# Stepwise redesign of an antibody Fv against the carboxylesterase BioH

The target was BioH, a gammaproteobacterial carboxylesterase of biotin synthesis. The binder was an antibody Fv, whose heavy and light chains are written HC and LC. Every structure, contact and ranking below was computed, not measured. Residues are numbered sequentially along each chain as shown.

Target sequence: MNNIWWQTKGQGNVHLVLLHGWGLNAEVWRCIDEELSSHFTLHLVDLPGFGRSRGFGALSLADMAEAVLQQAPDKAIWLGWSLGGLVASQIALTHPERVQALVTVASSPLF

Starting design: VH: EVQLVESGGGLIQPGGSLRLSCAASGFKIKVVDISWVRQAPGKGLEWVSVIYLGGDTDYADSVKGRFTISRDNSKNTLYLQMSSLRAEDTAVYYCARHQQNFLLYWGQGTMVTVSS VL: DIQMTQSPFTLSASVGDRVTITCRASQSIGNNLNWYQQKPGKAPKLLIYAASIRLSGVPSRFSGSESGTDFTLTISSLQPEDFATYYCQQSYSTSSTFGQGTKVEIK

In its modelled pose, the starting design laid both chains on the target. HC Val31 and Val32 packed on a helix at Glu66, Ala67 and Gln70. HC Tyr52 covered the target's Asn2 and Asn3, while HC Leu53 sat on Ile4 and Phe56. In the third heavy-chain loop, Arg97 hydrogen-bonded to Gln70, Gln99 reached the backbone of Ala72, and Gln100 packed on Trp6 and Gln71 and hydrogen-bonded to Thr8 and His43. The light chain added Asn31, Tyr49, Ser52 and Ile53 around Thr8, Gln11, Thr41 and His43. In each step, swaps were made on the best design so far, called the parent.

## 1. HC L53S, R97Y and Q100W

Applied to this binder, L53S, R97Y and Q100W together were predicted to be detrimental to binding the target, so the parent stayed. Leu53 had packed on the target's Ile4 and Phe56, Arg97 had hydrogen-bonded to Gln70, and Gln100 had combined packing on Trp6 and Gln71 with hydrogen bonds to Thr8 and His43. The variant's pose was too uncertain to show what replaced them. The likely cost was the loss of matched polar and greasy contacts, though the three swaps cannot be separated.

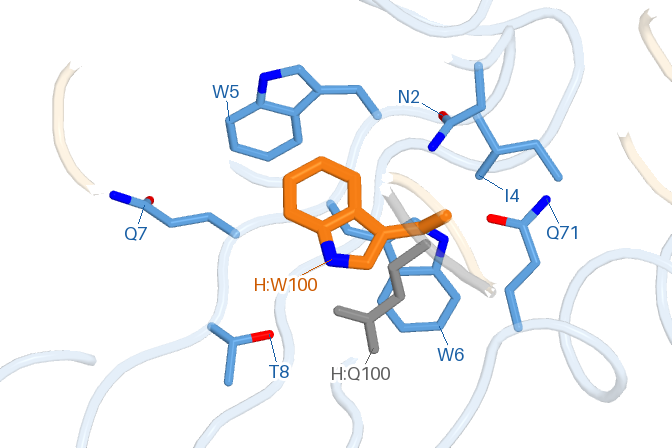
HC Q100W near the target's Trp6, Thr8 and Gln71, laid onto the earlier pose, with the old side chain gray, the new one orange and target residues blue. Throughout, dashed lines are the polar contacts of just the one model drawn; the text counts only contacts that most of the models share.

## 2. HC Y52L

Checked in silico, Y52L looked like a binder downgrade, and the parent was kept. Tyr52, in the second heavy-chain loop, had packed on the target's Asn2 and Asn3. No trustworthy pose emerged for Leu52. Leucine is greasy but lacks an aromatic ring, which may suit these polar neighbors less well.

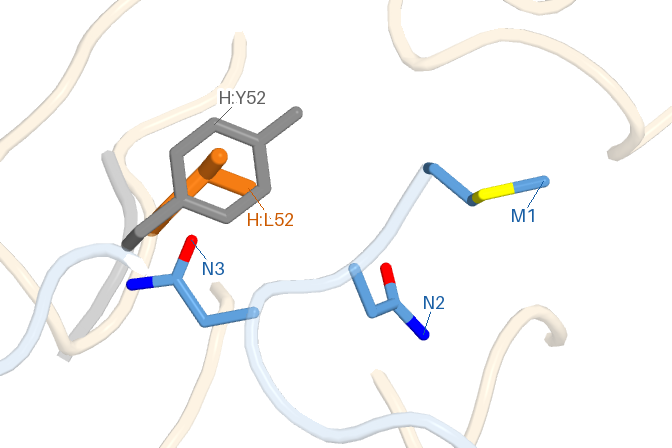
HC Y52L beside the target's Met1, Asn2 and Asn3.

## 3. LC I53V

Our model estimated that I53V boosted binding, and the swap was carried forward. In the parent, Ile53 of the second light-chain loop had packed on the target's Thr8 and Thr41. The shorter Val53 kept Thr41 but gave up Thr8, which the neighboring LC Ala50 now covered. The smaller side chain may simply have let the loop settle better; the contacts alone do not account for the gain.

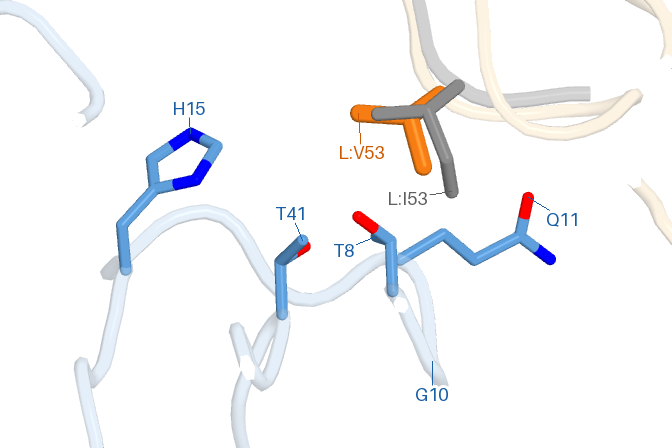
LC I53V near the target's Thr8 and Thr41.

## 4. LC A50P

A50P was predicted to render the binder far less potent at binding the target, and the parent stood. Ala50 had packed on the target's Thr8. The proline variant had no reliable pose, so its contacts could not be read. Proline restricts the backbone, which probably disturbed this loop.

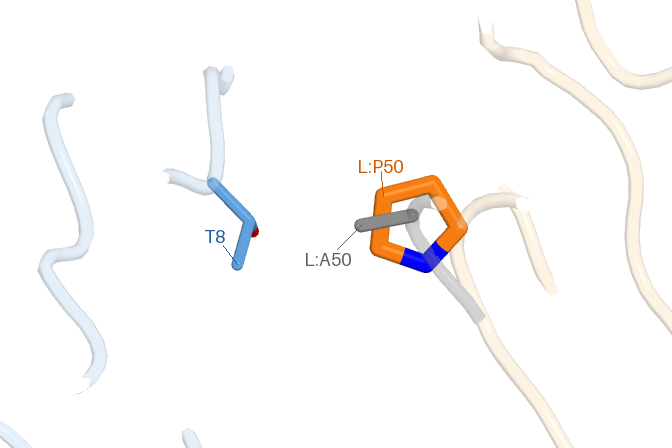
LC A50P beside the target's Thr8.

## 5. LC Y49K and S93V

Applied to this binder, Y49K and S93V together were predicted to be strongly detrimental to binding the target; neither was kept. Tyr49, a framework residue, had packed on the target's His43, while Ser93 had only grazed Met1. The model could not place the variant confidently. Replacing an aromatic ring with a flexible, charged chain plausibly hurt, but this pair did not isolate Y49K.

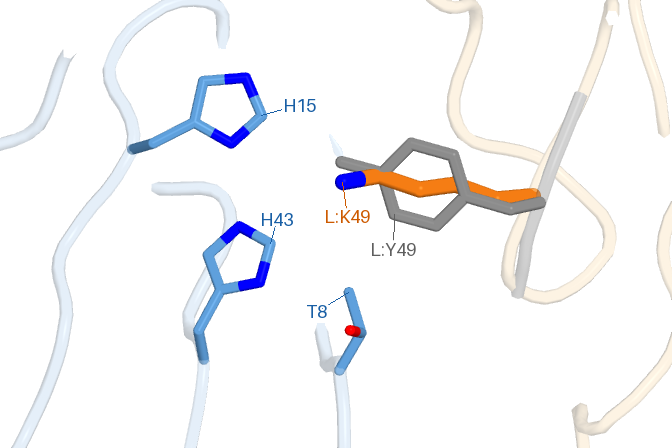
LC Y49K near the target's Thr8, His15 and His43, laid onto the earlier pose.

## 6. LC Y49Q

Checked in silico, Y49Q looked like a severe binder downgrade, and Tyr49 remained. This time the position was tested alone. Tyr49's packing on the target's His43 was again the contact at stake, and again the variant gave no dependable pose. Glutamine is uncharged, so charge cannot be the whole problem; loss of the aromatic ring is the simpler inference.

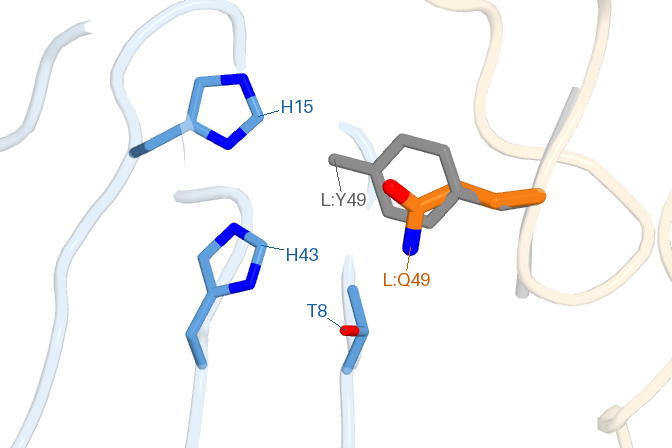
LC Y49Q near the target's Thr8, His15 and His43.

## 7. HC V31F and Y52W

Our model estimated that V31F and Y52W together boosted binding by a large margin, and both entered the parent. Val31 had touched only the target's Gln70; Phe31 spread over Asp63, Glu66, Ala67 and Gln70. Trp52 held the same three residues as Tyr52: Met1, Asn2 and Asn3. Nearby, HC Gly54 gained backbone hydrogen bonds to Asn2, and HC Asp56 packed on Met1. Larger aromatic surfaces probably helped, although the swaps were not tested apart.

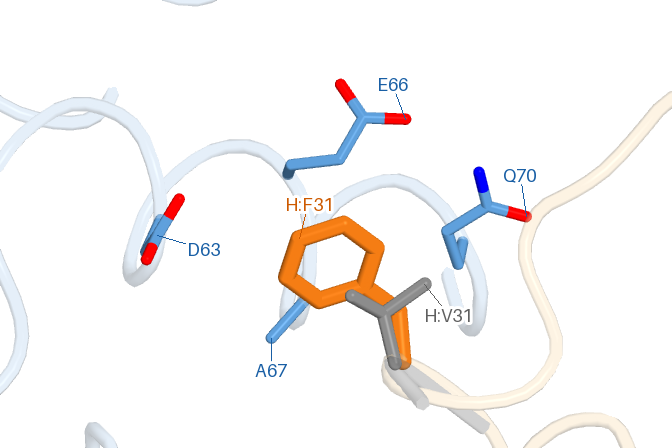
HC V31F against the target's Asp63, Glu66, Ala67 and Gln70.

## 8. HC D33E and D58N

D33E and D58N together were predicted to render the binder far less potent at binding the target, and the parent was retained. Asp33 had made only slight contact with the target's Asn3 and Gln71; Glu33 packed on Asn3 and hydrogen-bonded to Gln71. Asp58 had skirted Met1, and Asn58 found no lasting contact. Meanwhile HC Asp56 lost its packing on Met1 and its backbone hydrogen bond to Asn2, and Gly54 lost one of its own. The longer Glu33 may have shifted the neighboring loop, costing more than it gained.

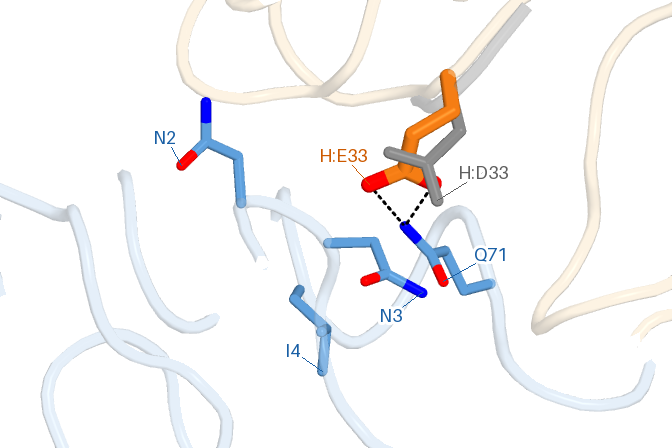
HC D33E near the target's Asn3 and Gln71.

## 9. HC V32I and Q99R, with LC S52D

Applied to this binder, V32I, Q99R and S52D together were predicted to be detrimental to binding the target, so none was adopted. Ile32 packed more firmly on the target's Gln70 than Val32 had. Arg99 kept Gln99's contacts with Gln71 and Ala72 and added a salt bridge to Asp74, but came close to the like-charged Arg98. LC Asp52 made a backbone hydrogen bond to Gln11. Against this, HC Asp56 lost contacts with Met1 and Asn2, and LC Val53 left Thr41. Repulsion from Arg98 may have offset some of the new attraction.

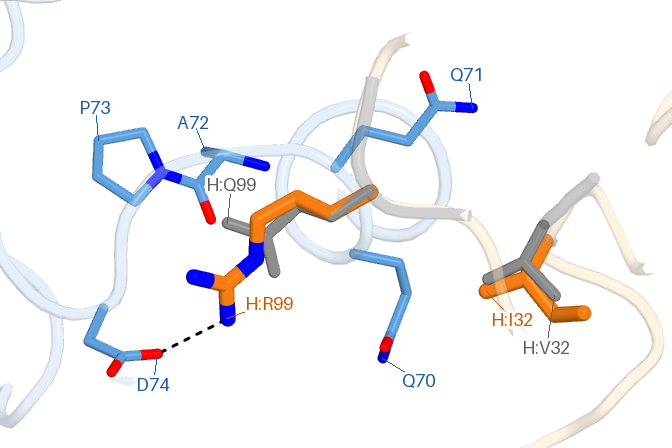
HC Q99R and V32I near the target's Gln70, Gln71 and Asp74.

## 10. HC L53F and D56S

Checked in silico, L53F and D56S together looked like a binder downgrade, and the parent held. Phe53 kept Leu53's packing on the target's Ile4 and Phe56 and extended it to Leu59 and Ala67. Asp56 had packed on Met1 and Asn2 with a backbone hydrogen bond to Asn2; Ser56 retained only a side-chain hydrogen bond to Asn2. The smaller, uncharged serine may have cost more than the larger ring returned, but the pair leaves that open.

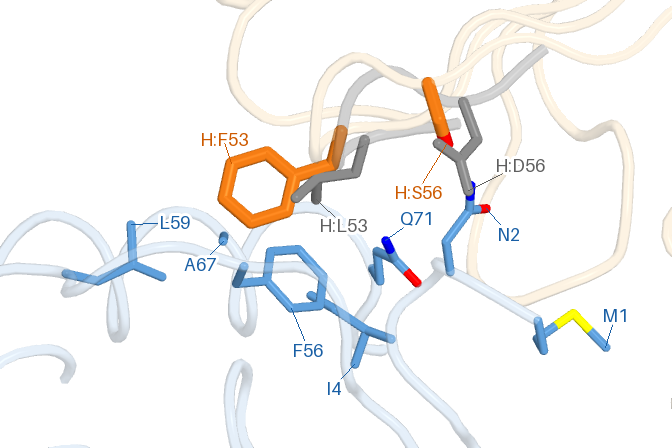
HC L53F and D56S near the target's Met1, Asn2, Phe56 and Leu59.

## 11. HC Q99K

Our model estimated that Q99K, tested alone, diminished binding, and Gln99 stayed. Lys99 kept packing on the target's Gln71 and the hydrogen bond to the backbone of Ala72. It also gained packing on Ala72 and a salt bridge to Asp74, with Arg98 close by. HC Asp56, however, lost its contacts with Met1 and Asn2. As with arginine, the nearby positive charge may have blunted the benefit of Asp74.

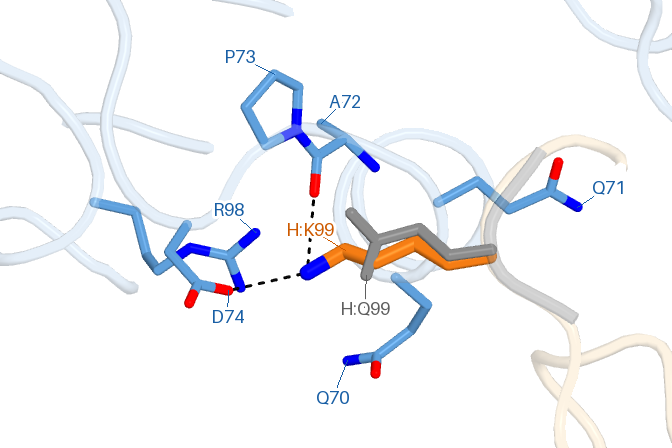
HC Q99K near the target's Ala72, Asp74 and Arg98.

## 12. HC G54S

G54S was predicted to render the binder less potent at binding the target, and glycine was kept. Gly54 had bonded to the target's Asn2 through its backbone. Ser54 bonded to the backbone of Asn2 through its side chain instead, and packed on Phe56. Around it, HC Trp52 and Asp56 both lost Met1. Even a small side chain seems to have been poorly tolerated in this tight turn.

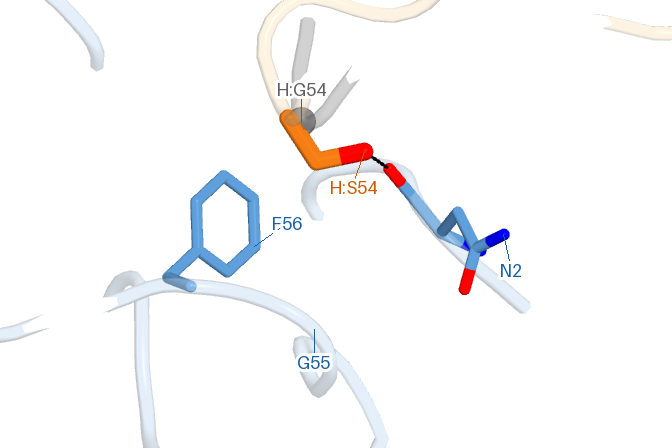
HC G54S near the target's Asn2 and Phe56.

## 13. HC G55N and Q100I

Applied to this binder, G55N and Q100I together were predicted to be severely detrimental to binding the target, and both were dropped. Gly55 had made a backbone hydrogen bond to the target's Asn2; Asn55 merely brushed Asn3. Ile100 still packed on Trp6 and kept a backbone hydrogen bond with Gln71, but the side-chain hydrogen bonds to Thr8 and His43 were gone. Isoleucine cannot form such bonds, a probable part of the loss.

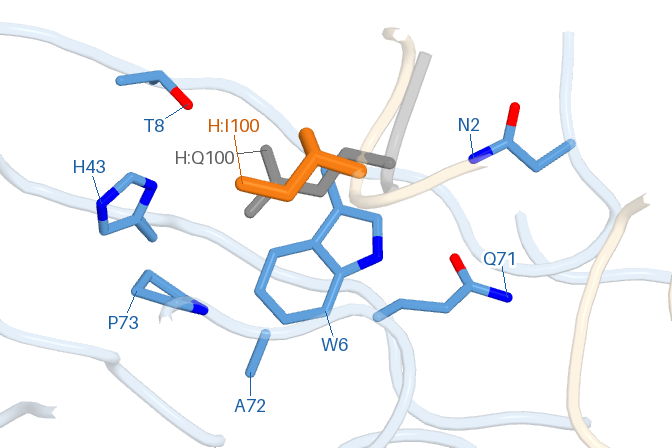
HC Q100I near the target's Trp6, Thr8, His43 and Gln71.

## 14. HC W52Y, with LC T94A

Checked in silico, W52Y and T94A together looked like a binder downgrade, so the parent was unchanged. Tyr52 still packed on the target's Met1 and Asn3 but no longer on Asn2. LC Ala94 kept Thr94's packing on Met1. The smaller aromatic surface of tyrosine may explain the loss, though T94A was not ruled out as a contributor.

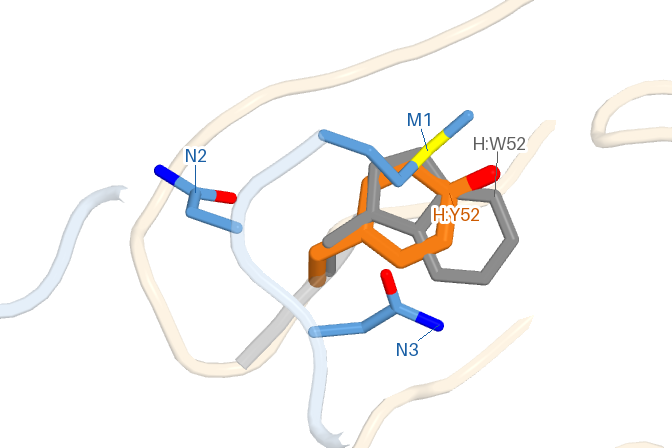
HC W52Y beside the target's Met1, Asn2 and Asn3.

## 15. HC V32N and G54R

Our model estimated that V32N and G54R together diminished binding, and neither was carried forward. Asn32 grazed the target's Gln70, much as Val32 had. Arg54 hydrogen-bonded to Asn2 and packed on Asn2, Gly55 and Phe56, yet Gly54's backbone bonds disappeared. HC Leu53 also lost Ile4, and HC Asp56 lost its contacts with Met1 and Asn2. The bulky arginine probably crowded the turn.

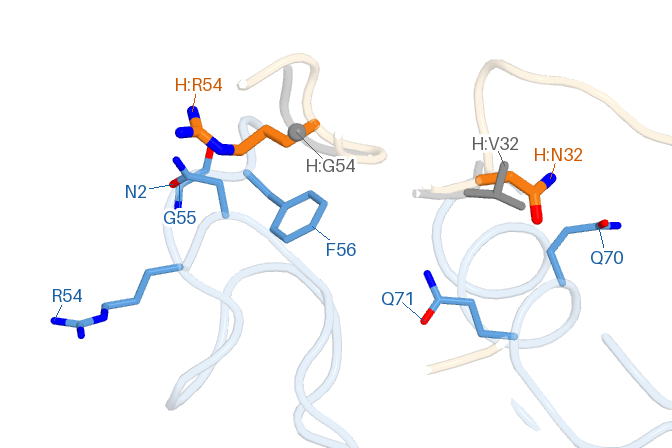
HC G54R and V32N near the target's Asn2, Phe56 and Gln70.

## 16. HC Q99K, N101Y and L103F

Q99K, N101Y and L103F together were predicted to render the binder more potent at binding the target, and all three joined the parent. Lys99 made the same contacts as in step 11, including the salt bridge to the target's Asp74 and the proximity to Arg98. Asn101 had lacked a stable contact; Tyr101 packed on Trp6 and hydrogen-bonded to its backbone. Position 103 touched nothing steadily before or after. Since Q99K alone had been unfavorable, the gain depended on its companions, with Tyr101's new aromatic contact a plausible source.

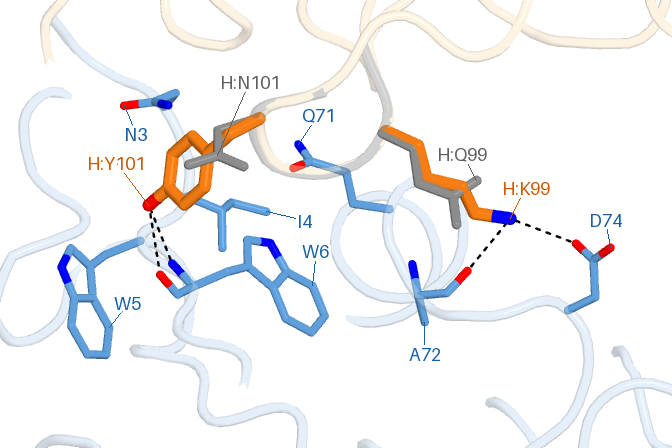
HC Q99K and N101Y near the target's Trp6, Ala72 and Asp74.

## 17. HC G55S, with LC V53T

Applied to this binder, G55S and V53T together were predicted to be strongly detrimental to binding the target, and the parent remained. Ser55 lost Gly55's backbone hydrogen bond to the target's Asn2. LC Thr53 exchanged packing on Thr41 for packing on Thr8 and a hydrogen bond to the backbone of Gly10. The added side chain at position 55 may have disturbed the turn, but the pair does not settle which swap mattered more.

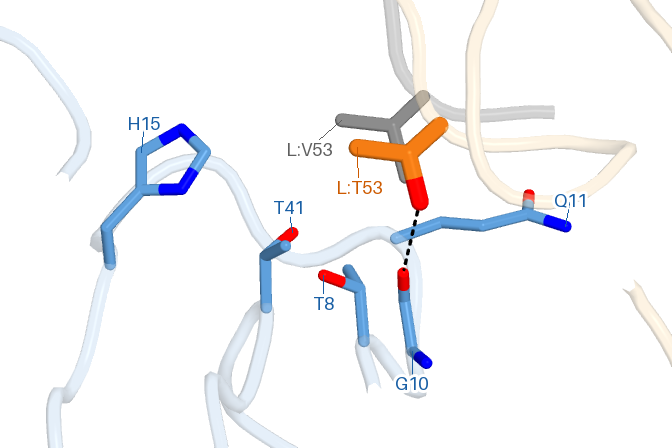
LC V53T near the target's Thr8, Gly10 and Thr41.

## The final design and what this target wants

The parent left after step 16 was the overall best, predicted to be far better than the start. It carried HC V31F, Y52W, Q99K, N101Y and L103F, and LC I53V.

Final design: VH: EVQLVESGGGLIQPGGSLRLSCAASGFKIKFVDISWVRQAPGKGLEWVSVIWLGGDTDYADSVKGRFTISRDNSKNTLYLQMSSLRAEDTAVYYCARHKQYFFLYWGQGTMVTVSS VL: DIQMTQSPFTLSASVGDRVTITCRASQSIGNNLNWYQQKPGKAPKLLIYAASVRLSGVPSRFSGSESGTDFTLTISSLQPEDFATYYCQQSYSTSSTFGQGTKVEIK

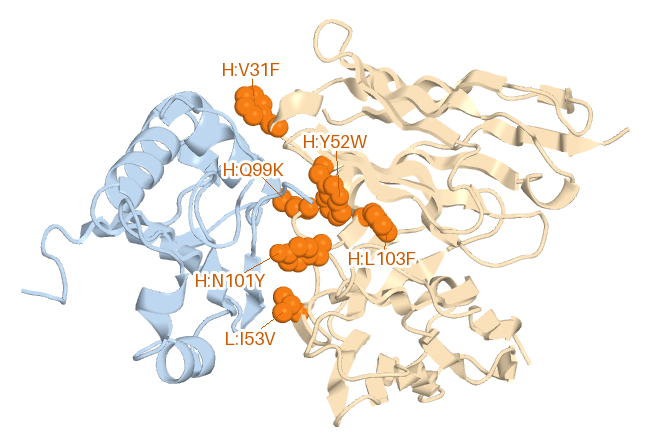
The whole final complex, with the target pale blue, the binder pale orange and the side chains that differ from the start as orange spheres.

The predictions favored broad aromatic contact at the edges of the heavy-chain site. At HC 52, leucine lost to tyrosine, and tryptophan did best in the combinations tried. Phenylalanine at HC 31 covered the helix from Asp63 to Gln70, and tyrosine at HC 101 reached Trp6; both arrived with other swaps, so their separate worth is unproven.

Between them, the turn at HC 54 and 55 favored glycine, whose backbone bonded to Asn2. Serine at 54 lost on its own, and every other replacement there lost in company. HC Asp56 beside it is worth preserving, as is the Leu53 contact with Ile4 and Phe56.

In the third heavy-chain loop, the predictions favored keeping Arg97 on Gln70 and a polar Gln100 between Thr8, His43 and Gln71, though both were tested only in combinations. A positive charge at 99 can pair with Asp74 but sits near Arg98, and lysine helped only alongside N101Y and L103F.

On the light chain, the predictions favored aromatic Tyr49 against His43, compact Val53 against Thr41 and no proline at 50. The broader caution is that added contacts did not guarantee a better ranking: several swaps gained them locally while neighboring ones disappeared.